Biochemist: What surface of the target does the binder cover?

Structural biologist: Mostly a set of β-strands, along with neighbouring loops rich in lysine. The target is the bacterial large ribosomal subunit protein uL18, and the design is a helical minibinder of 69 residues. Every structure and change in binding we discuss is computed rather than measured.

Biochemist: The target sequence is MAQTSPKERLKRRHARIRASVKGTHERPRLSVFRSSKHTQAQIIDDAKGVTLISVSDLKMKKKGTKQEQAVYVGEELAKKALEKGIKKVVFDRGGFRYQGRVRALADAARKGGLSF

And the starting binder is GEYEYSDKENMSREELIEYVREVAEFHKRNVRRPSPEQVEENILEQFEEAFRKARRDLVRRVVRRVLRQ

Modelled complex:
């Protein structure tokens, strides 16, 4: 019997509309995640609903600072992306601030050849 | 020497579960209906080859639990 309010219905509709405007095969979405111990990134084809590339700092041969780990992830992401012919991406600005590890990753990915 | 790489690969069972859970949640958040098989393989390929066989069953169980929520 519970019904959502008119405001809630409108908010959900707007959220669904914004969620449908996202990366494509030609310009997939670069999404970043960081936890207390690890930095991860994915390149996602939202039209097909698949992750094209997933990279983490686990294979980093030498333990670095968290910023160095973020740089490693950005570099590896760009390398794997270019190997798959992906050069242009859309950076996911979700709930993460563009600073610290997120910025370090993004800068490294750009230096490695990704355009965004 | 100081081979930090091998230290990261010597995750405890609890650390491994938490890592796999975090990665699977990241896939779930970013892929509307992720394939369990693709998520499992994406995680396993992040490990050195020597650890993949031993960790496969755990990775599979944790991924499928996360994706079933």
């Amino acid at each position: 019997m519970a019904q959502t309010s008119p405001k809630e219905r409108l908010k959900r509709r707007h959220a669904r509309i914004r969620a449908s405007v996202k990366g494509t095969h030609e310009r997939p979405r670069l999404s970043v995640f960081r936890s207390s111990k690890h930095t991860q990134a994915q390149i996602i084809d939202d039209a097909k609903g698949v992750t094209l590339i997933s990279v983490s700092d686990l294979k980093m041969k030498k333990k670095g600072t968290k910023q160095e780990q973020a740089v490693y992830v950005g570099e590896e992401l760009a390398k794997k992306a270019l190997e798959k012919g992906i050069k242009k991406v859309v950076f996911d600005r979700g709930g993460f601030r563009y600073q610290g590890r997120v910025r370090a990753l993004a800068d490294a990915a750009r230096k490695g050849g990704l355009s965004f | 020497g100081e081979y930090e790489y091998s230290d990261k690969e010597n995750m405890s069972r609890e650390e491994l579960i938490e890592y796999v859970r975090e990665v699977a949640e990241f896939h779930k958040r970013n892929v509307r209906r992720p394939s369990p098989e693709q998520v499992e393989e994406n995680i396993l390929e992040q490990f050195e080859e020597a650890f993949r066989k031993a960790r496969r069953d755990l990775v599979r169980r944790v991924v499928r639990r996360v994706l079933r929520q």

The first trial is Y19F. Tyr19, in the binder's first helix, lies against the target's His38 and Leu58 and hydrogen-bonds to Ser56. Would you say the replacement pushes affinity up or down?

Structural biologist: Down, by the prediction. Phe19 still rests on His38, Ser56 and Leu58, but has no hydroxyl for the hydrogen bond. The binder's Asn30 also trades its side-chain bonds to the target's Arg29 and Ser31 for one to Thr51. The hydroxyl may help hold the helix in position, and we keep the tyrosine.

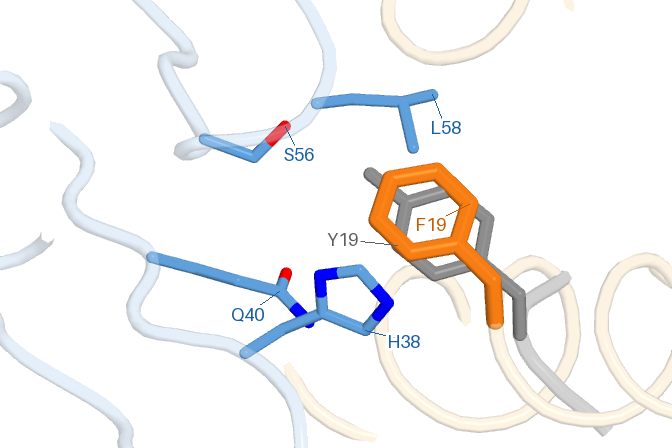
Y19F, with the old side chain in gray, the new one in orange and the target's His38, Gln40, Ser56 and Leu58 in blue. These views use one predicted model apiece and draw its polar contacts as dashes; only those that persist from model to model count as bonds in the text.

Biochemist: Assume K8E is introduced, where the binder's loop residue Lys8 only grazes the target's Asp57, Leu58, Met60 and Gln69. Is binding predicted to drop?

Structural biologist: No, it's predicted to rise. Glu8 settles against Leu58, and its neighbour Asp7 gains a salt bridge to the target's Lys63. Swapping a positive charge for a negative one probably lets this loop approach the target's lysines more easily. K8E joins the parent sequence, the best design so far, on which each trial builds.

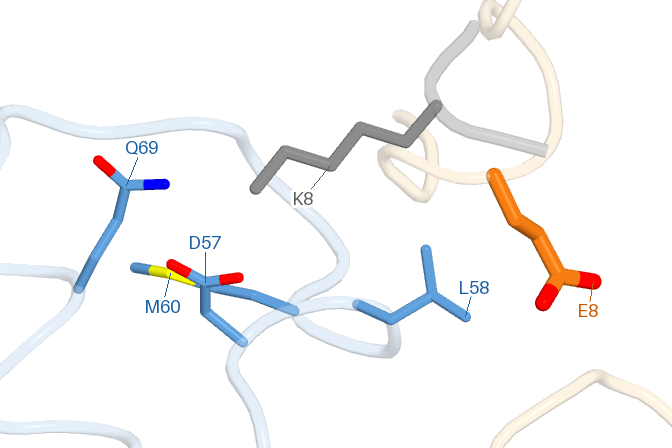
K8E beside the target's Asp57, Leu58, Met60 and Gln69.

Biochemist: Tyr5, in the same binder loop, brushes the target from Met60 to Lys63. Should I worry that Y5K might wreck binding?

Structural biologist: No, predicted binding stays about the same. Lys5 just reaches Lys61. The position seems too loosely engaged for either the ring or the charge to matter much, so Tyr5 stays.

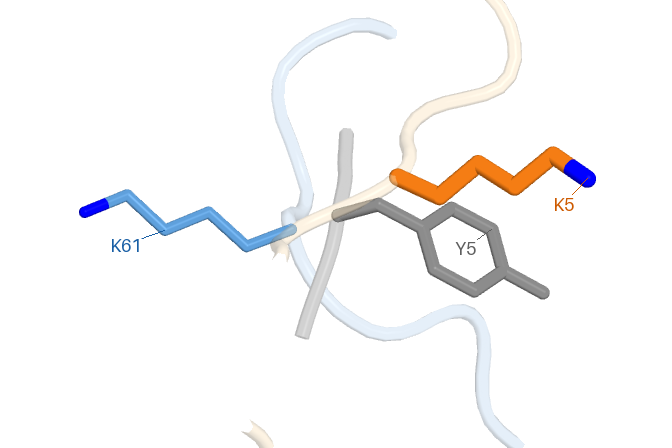
Y5K near the target's Lys61.

Biochemist: Glu48, in the loop after the binder's second helix, has glancing contact with the target's Lys59 and Lys61. Which way does E48V move affinity?

Structural biologist: Neither way, the prediction suggests. Val48 makes no consistent contact with the target, so the glutamate was presumably contributing little. The replacement isn't kept.

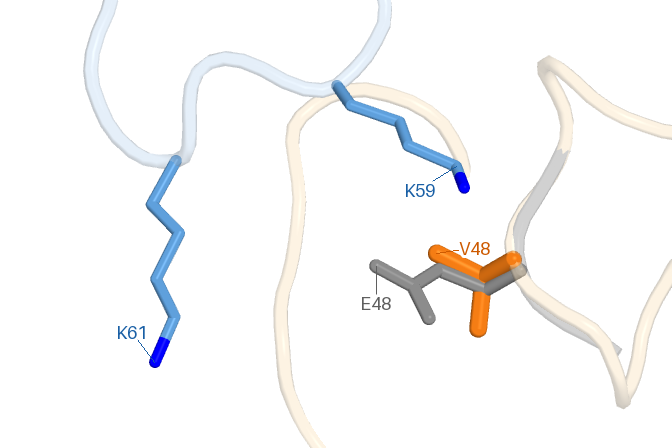
E48V with the target's Lys59 and Lys61.

Biochemist: Suppose we introduce E22L in the first helix, where Glu22 hydrogen-bonds to the target's Ser35. Is binding expected to fall?

Structural biologist: Yes, it's predicted to fall. Leu22 loses that bond and only skims Ser35 and Gln40. A hydrophobic side chain may be poorly suited to these polar neighbours. Glu22 stays.

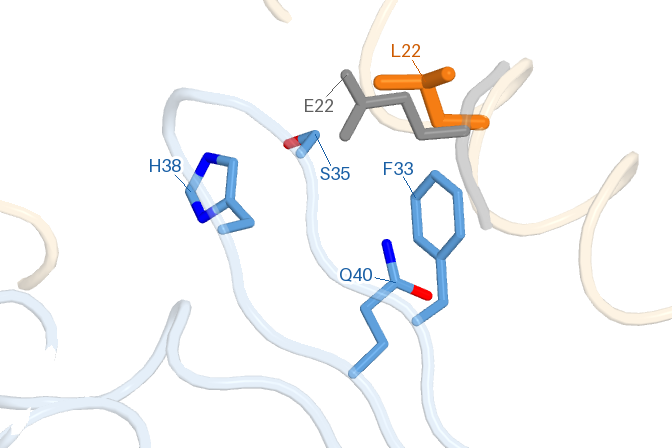
E22L among the target's Phe33, Ser35, His38 and Gln40.

Biochemist: Ser6, in the binder's N-terminal loop, lightly touches the target's Leu58, Met60 and Lys61. Is S6D cause for concern?

Structural biologist: Yes, binding is predicted to be far worse, and we keep Ser6. Asp6 has no stable contact with the target, but losing such light contacts hardly explains so large an effect. Perhaps a third consecutive acid, beside Asp7 and Glu8, distorts the loop. Nearby lysines don't make every added negative charge useful.

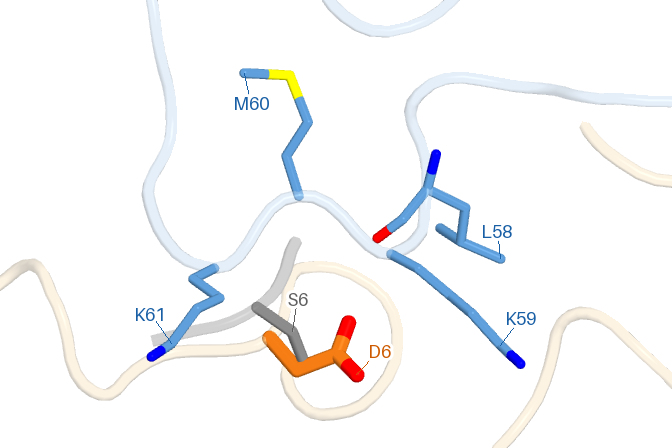
S6D alongside the target's Leu58, Lys59, Met60 and Lys61.

Biochemist: Val23, in the first helix, sits against the target's Gln40. What's your view of V23S, up or down?

Structural biologist: Predicted affinity goes up. Ser23 hydrogen-bonds to Gln40, although the binder's Gln46 loses its bond to the target's Ser56. A small hydroxyl-bearing side chain probably suits the glutamine's amide better than valine's methyl groups do. V23S enters the parent sequence.

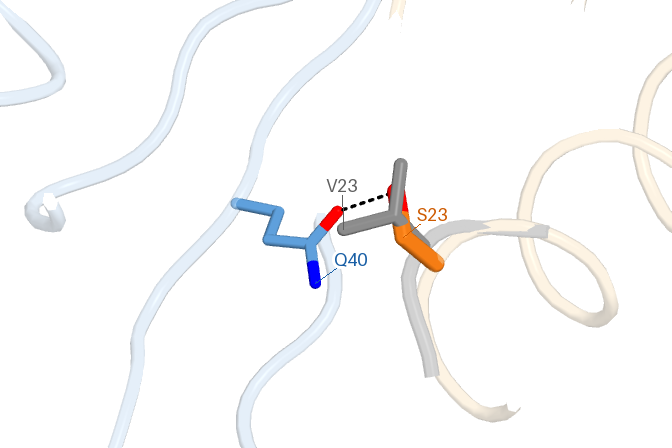
V23S next to the target's Gln40.

Biochemist: Take N42H, in the binder's second helix, where Asn42 rests on the target's Ser54. Does predicted binding weaken?

Structural biologist: No, it strengthens. His42 lies against both Thr51 and Ser54 and hydrogen-bonds to the backbone of Thr51, and the bond from Gln46 to Ser56 returns. The imidazole ring likely helps by offering a broader surface while still satisfying a polar backbone group on this strand. N42H is carried forward too.

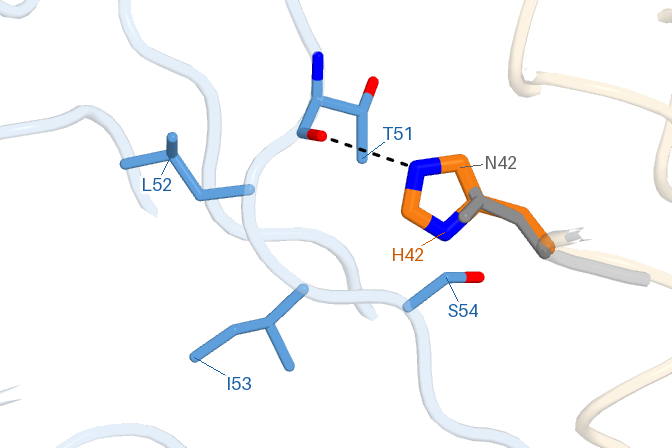
N42H along the target's Thr51, Leu52, Ile53 and Ser54.

Biochemist: The binder's Ser23 now has that hydrogen bond to the target's Gln40. Am I right to be nervous about S23Y?

Structural biologist: Yes, predicted binding is much worse. Yet Tyr23 presses against Gln40, Ser54 and Ser56, and hydrogen-bonds to Ser54 and the backbone of Val55. Meanwhile the bond to Gln40 goes, as does the salt bridge from Asp7 to Lys63. I infer that the ring is too bulky and shifts the binder, despite its extra contacts. Ser23 stays.

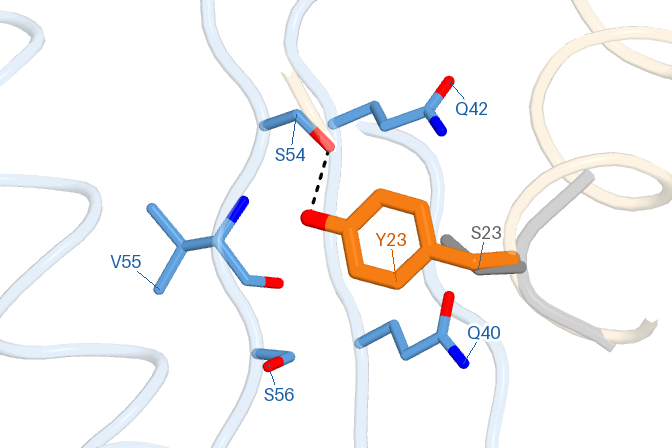
S23Y with the target's Gln40, Gln42, Ser54, Val55 and Ser56.

Biochemist: Glu4, near the binder's N terminus, is only just in contact with the target's Lys61 and Lys62. Does E4A raise affinity or lower it?

Structural biologist: Neither, as modelled. Ala4 still grazes Lys61, and the binder's Gln46 loses contact with Val55 and Ser56 at no evident cost. This peripheral charge seems dispensable, but with no gain the parent sequence is unchanged.

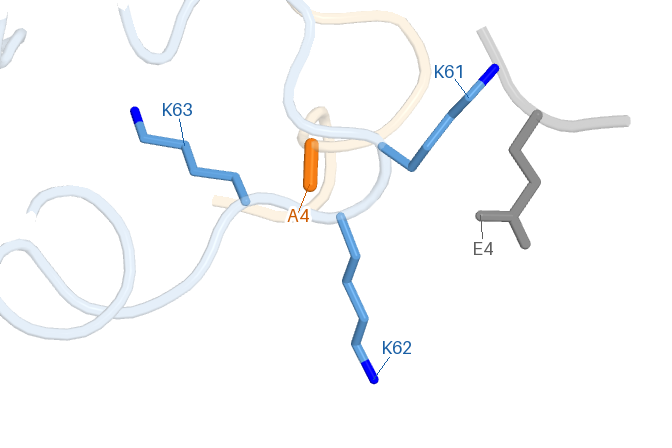
E4A near the target's Lys61, Lys62 and Lys63, with the old binder laid onto the new pose.

Biochemist: In the current parent sequence, Glu48 leans on the target's Lys59 and forms a salt bridge with Lys61. If E48Y is introduced, is binding predicted to drop?

Structural biologist: No, it's predicted to stay level. Tyr48 gives up the salt bridge, but still lies against Lys59 and hydrogen-bonds to its backbone. That could be an even trade, though valine's earlier result suggests the position is simply tolerant. We keep Glu48.

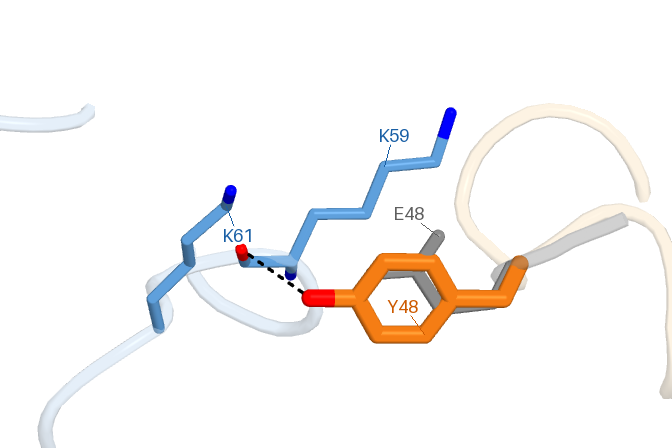
E48Y beside the target's Lys59 and Lys61.

Biochemist: The binder's Glu22 now touches the target's Phe33 as well as bonding to Ser35. I'm worried E22N could spoil binding. Should I be?

Structural biologist: No, it seems to leave predicted binding alone. Asn22 keeps the Phe33 contact without the bond to Ser35, so neither that bond nor the charge looks essential. Leucine's poorer showing may reflect its hydrophobicity or shape instead, though it was tried in an earlier parent sequence. Glu22 remains.

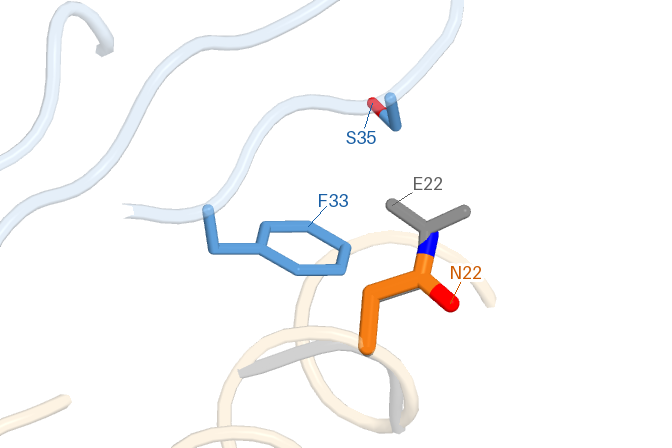
E22N with the target's Phe33 and Ser35.

Biochemist: Phe26, in the first helix, spreads across two target strands, touching Ser31, Val32, Phe33, Gln40, Ala41 and Gln42. Where do you think F26H takes affinity?

Structural biologist: Downward, in the prediction. His26 hydrogen-bonds to Ser31 and Gln42 and still touches Phe33, but no longer covers Val32, Gln40 or Ala41. The new bonds apparently can't make up for a larger, nonpolar ring lying across the sheet. Phe26 is retained.

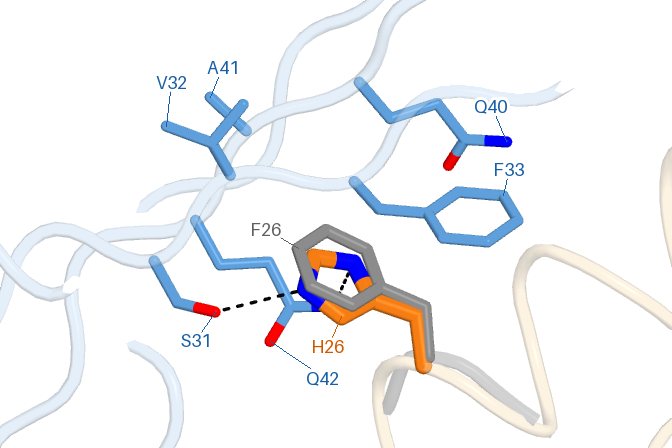
F26H over the target's Ser31, Val32, Phe33, Gln40, Ala41 and Gln42.

Biochemist: Next door, the binder's His27 rests on the target's Gln42 and hydrogen-bonds to it. Assume H27F. Is binding expected to decline?

Structural biologist: No, it's expected to hold about steady. Phe27 loses the hydrogen bond but lies against Gln42, Thr51 and Ser54, and the wider contact may compensate. His27 stays.

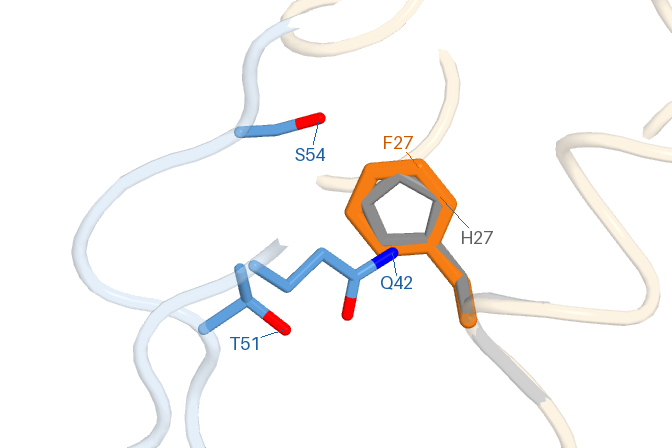
H27F with the target's Gln42, Thr51 and Ser54.

Biochemist: Asn30, at the end of the first helix, hydrogen-bonds to the target's Arg29, Ser31 and Gln42 and touches Ile44. Its backbone also bonds to Arg29. Should N30L worry me?

Structural biologist: Yes, binding is predicted to worsen greatly. The binder can't be placed reliably on the target, so I have no new contacts to describe. Leucine is similar in size but lacks the amide that donates and accepts hydrogen bonds, which suggests that this polar network anchors the helix. We keep Asn30.

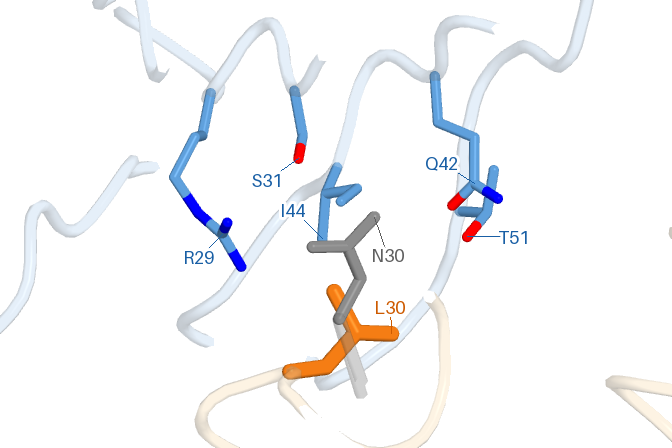
N30L with the target's Arg29, Ser31, Gln42, Ile44 and Thr51.

Biochemist: The binder's Ser6 now sits against the target's Lys59. Does S6L send affinity up or down?

Structural biologist: Neither direction, by the prediction. Leu6 only brushes Met60, and Asp7 loses its salt bridge to Lys63 without a clear penalty. Serine therefore seems replaceable, and aspartate's problem was more likely charge than size. The replacement isn't kept.

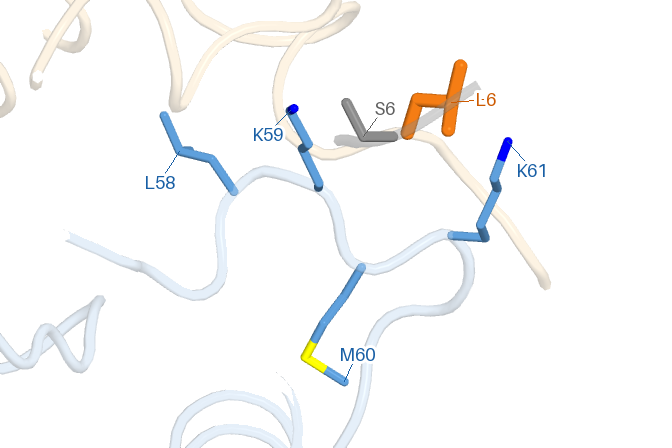
S6L beside the target's Leu58, Lys59, Met60 and Lys61.

Biochemist: Which design comes out best overall?

Structural biologist: The one carrying K8E, V23S and N42H. It is predicted to bind far better than the starting design, and its interface is modelled with confidence. Its sequence is GEYEYSDEENMSREELIEYVRESAEFHKRNVRRPSPEQVEEHILEQFEEAFRKARRDLVRRVVRRVLRQ

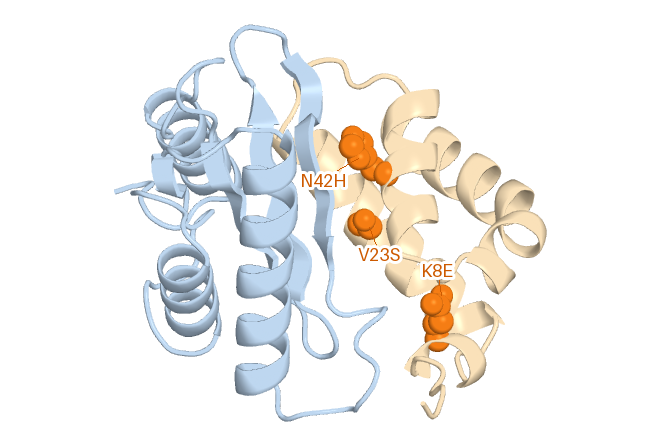
The final complex, with the target in pale blue, the binder in pale orange and the side chains that differ from the start as orange spheres.

Biochemist: So what does this target want from a binder?

Structural biologist: The predictions favor a first helix that matches the sheet in both shape and polarity. They favor a broad nonpolar ring at binder position 26, across the target's Phe33 and its neighbours, and an asparagine at 30, bonding to Arg29, Ser31 and Gln42. Position 19 does better with tyrosine's hydroxyl reaching Ser56, and 23 with a small polar side chain facing Gln40. On the second helix, histidine at 42 suits the strand bearing Thr51 and Ser54. Near the lysine-rich loop, glutamate is preferred to lysine at 8.

Binder positions 4, 5, 27 and 48 tolerate the replacements tried, and 22 accepts either polar residue. The predictions argue most strongly against leucine at 30, a bulky ring at 23 and aspartate at 6, and also against phenylalanine at 19, leucine at 22 and histidine at 26.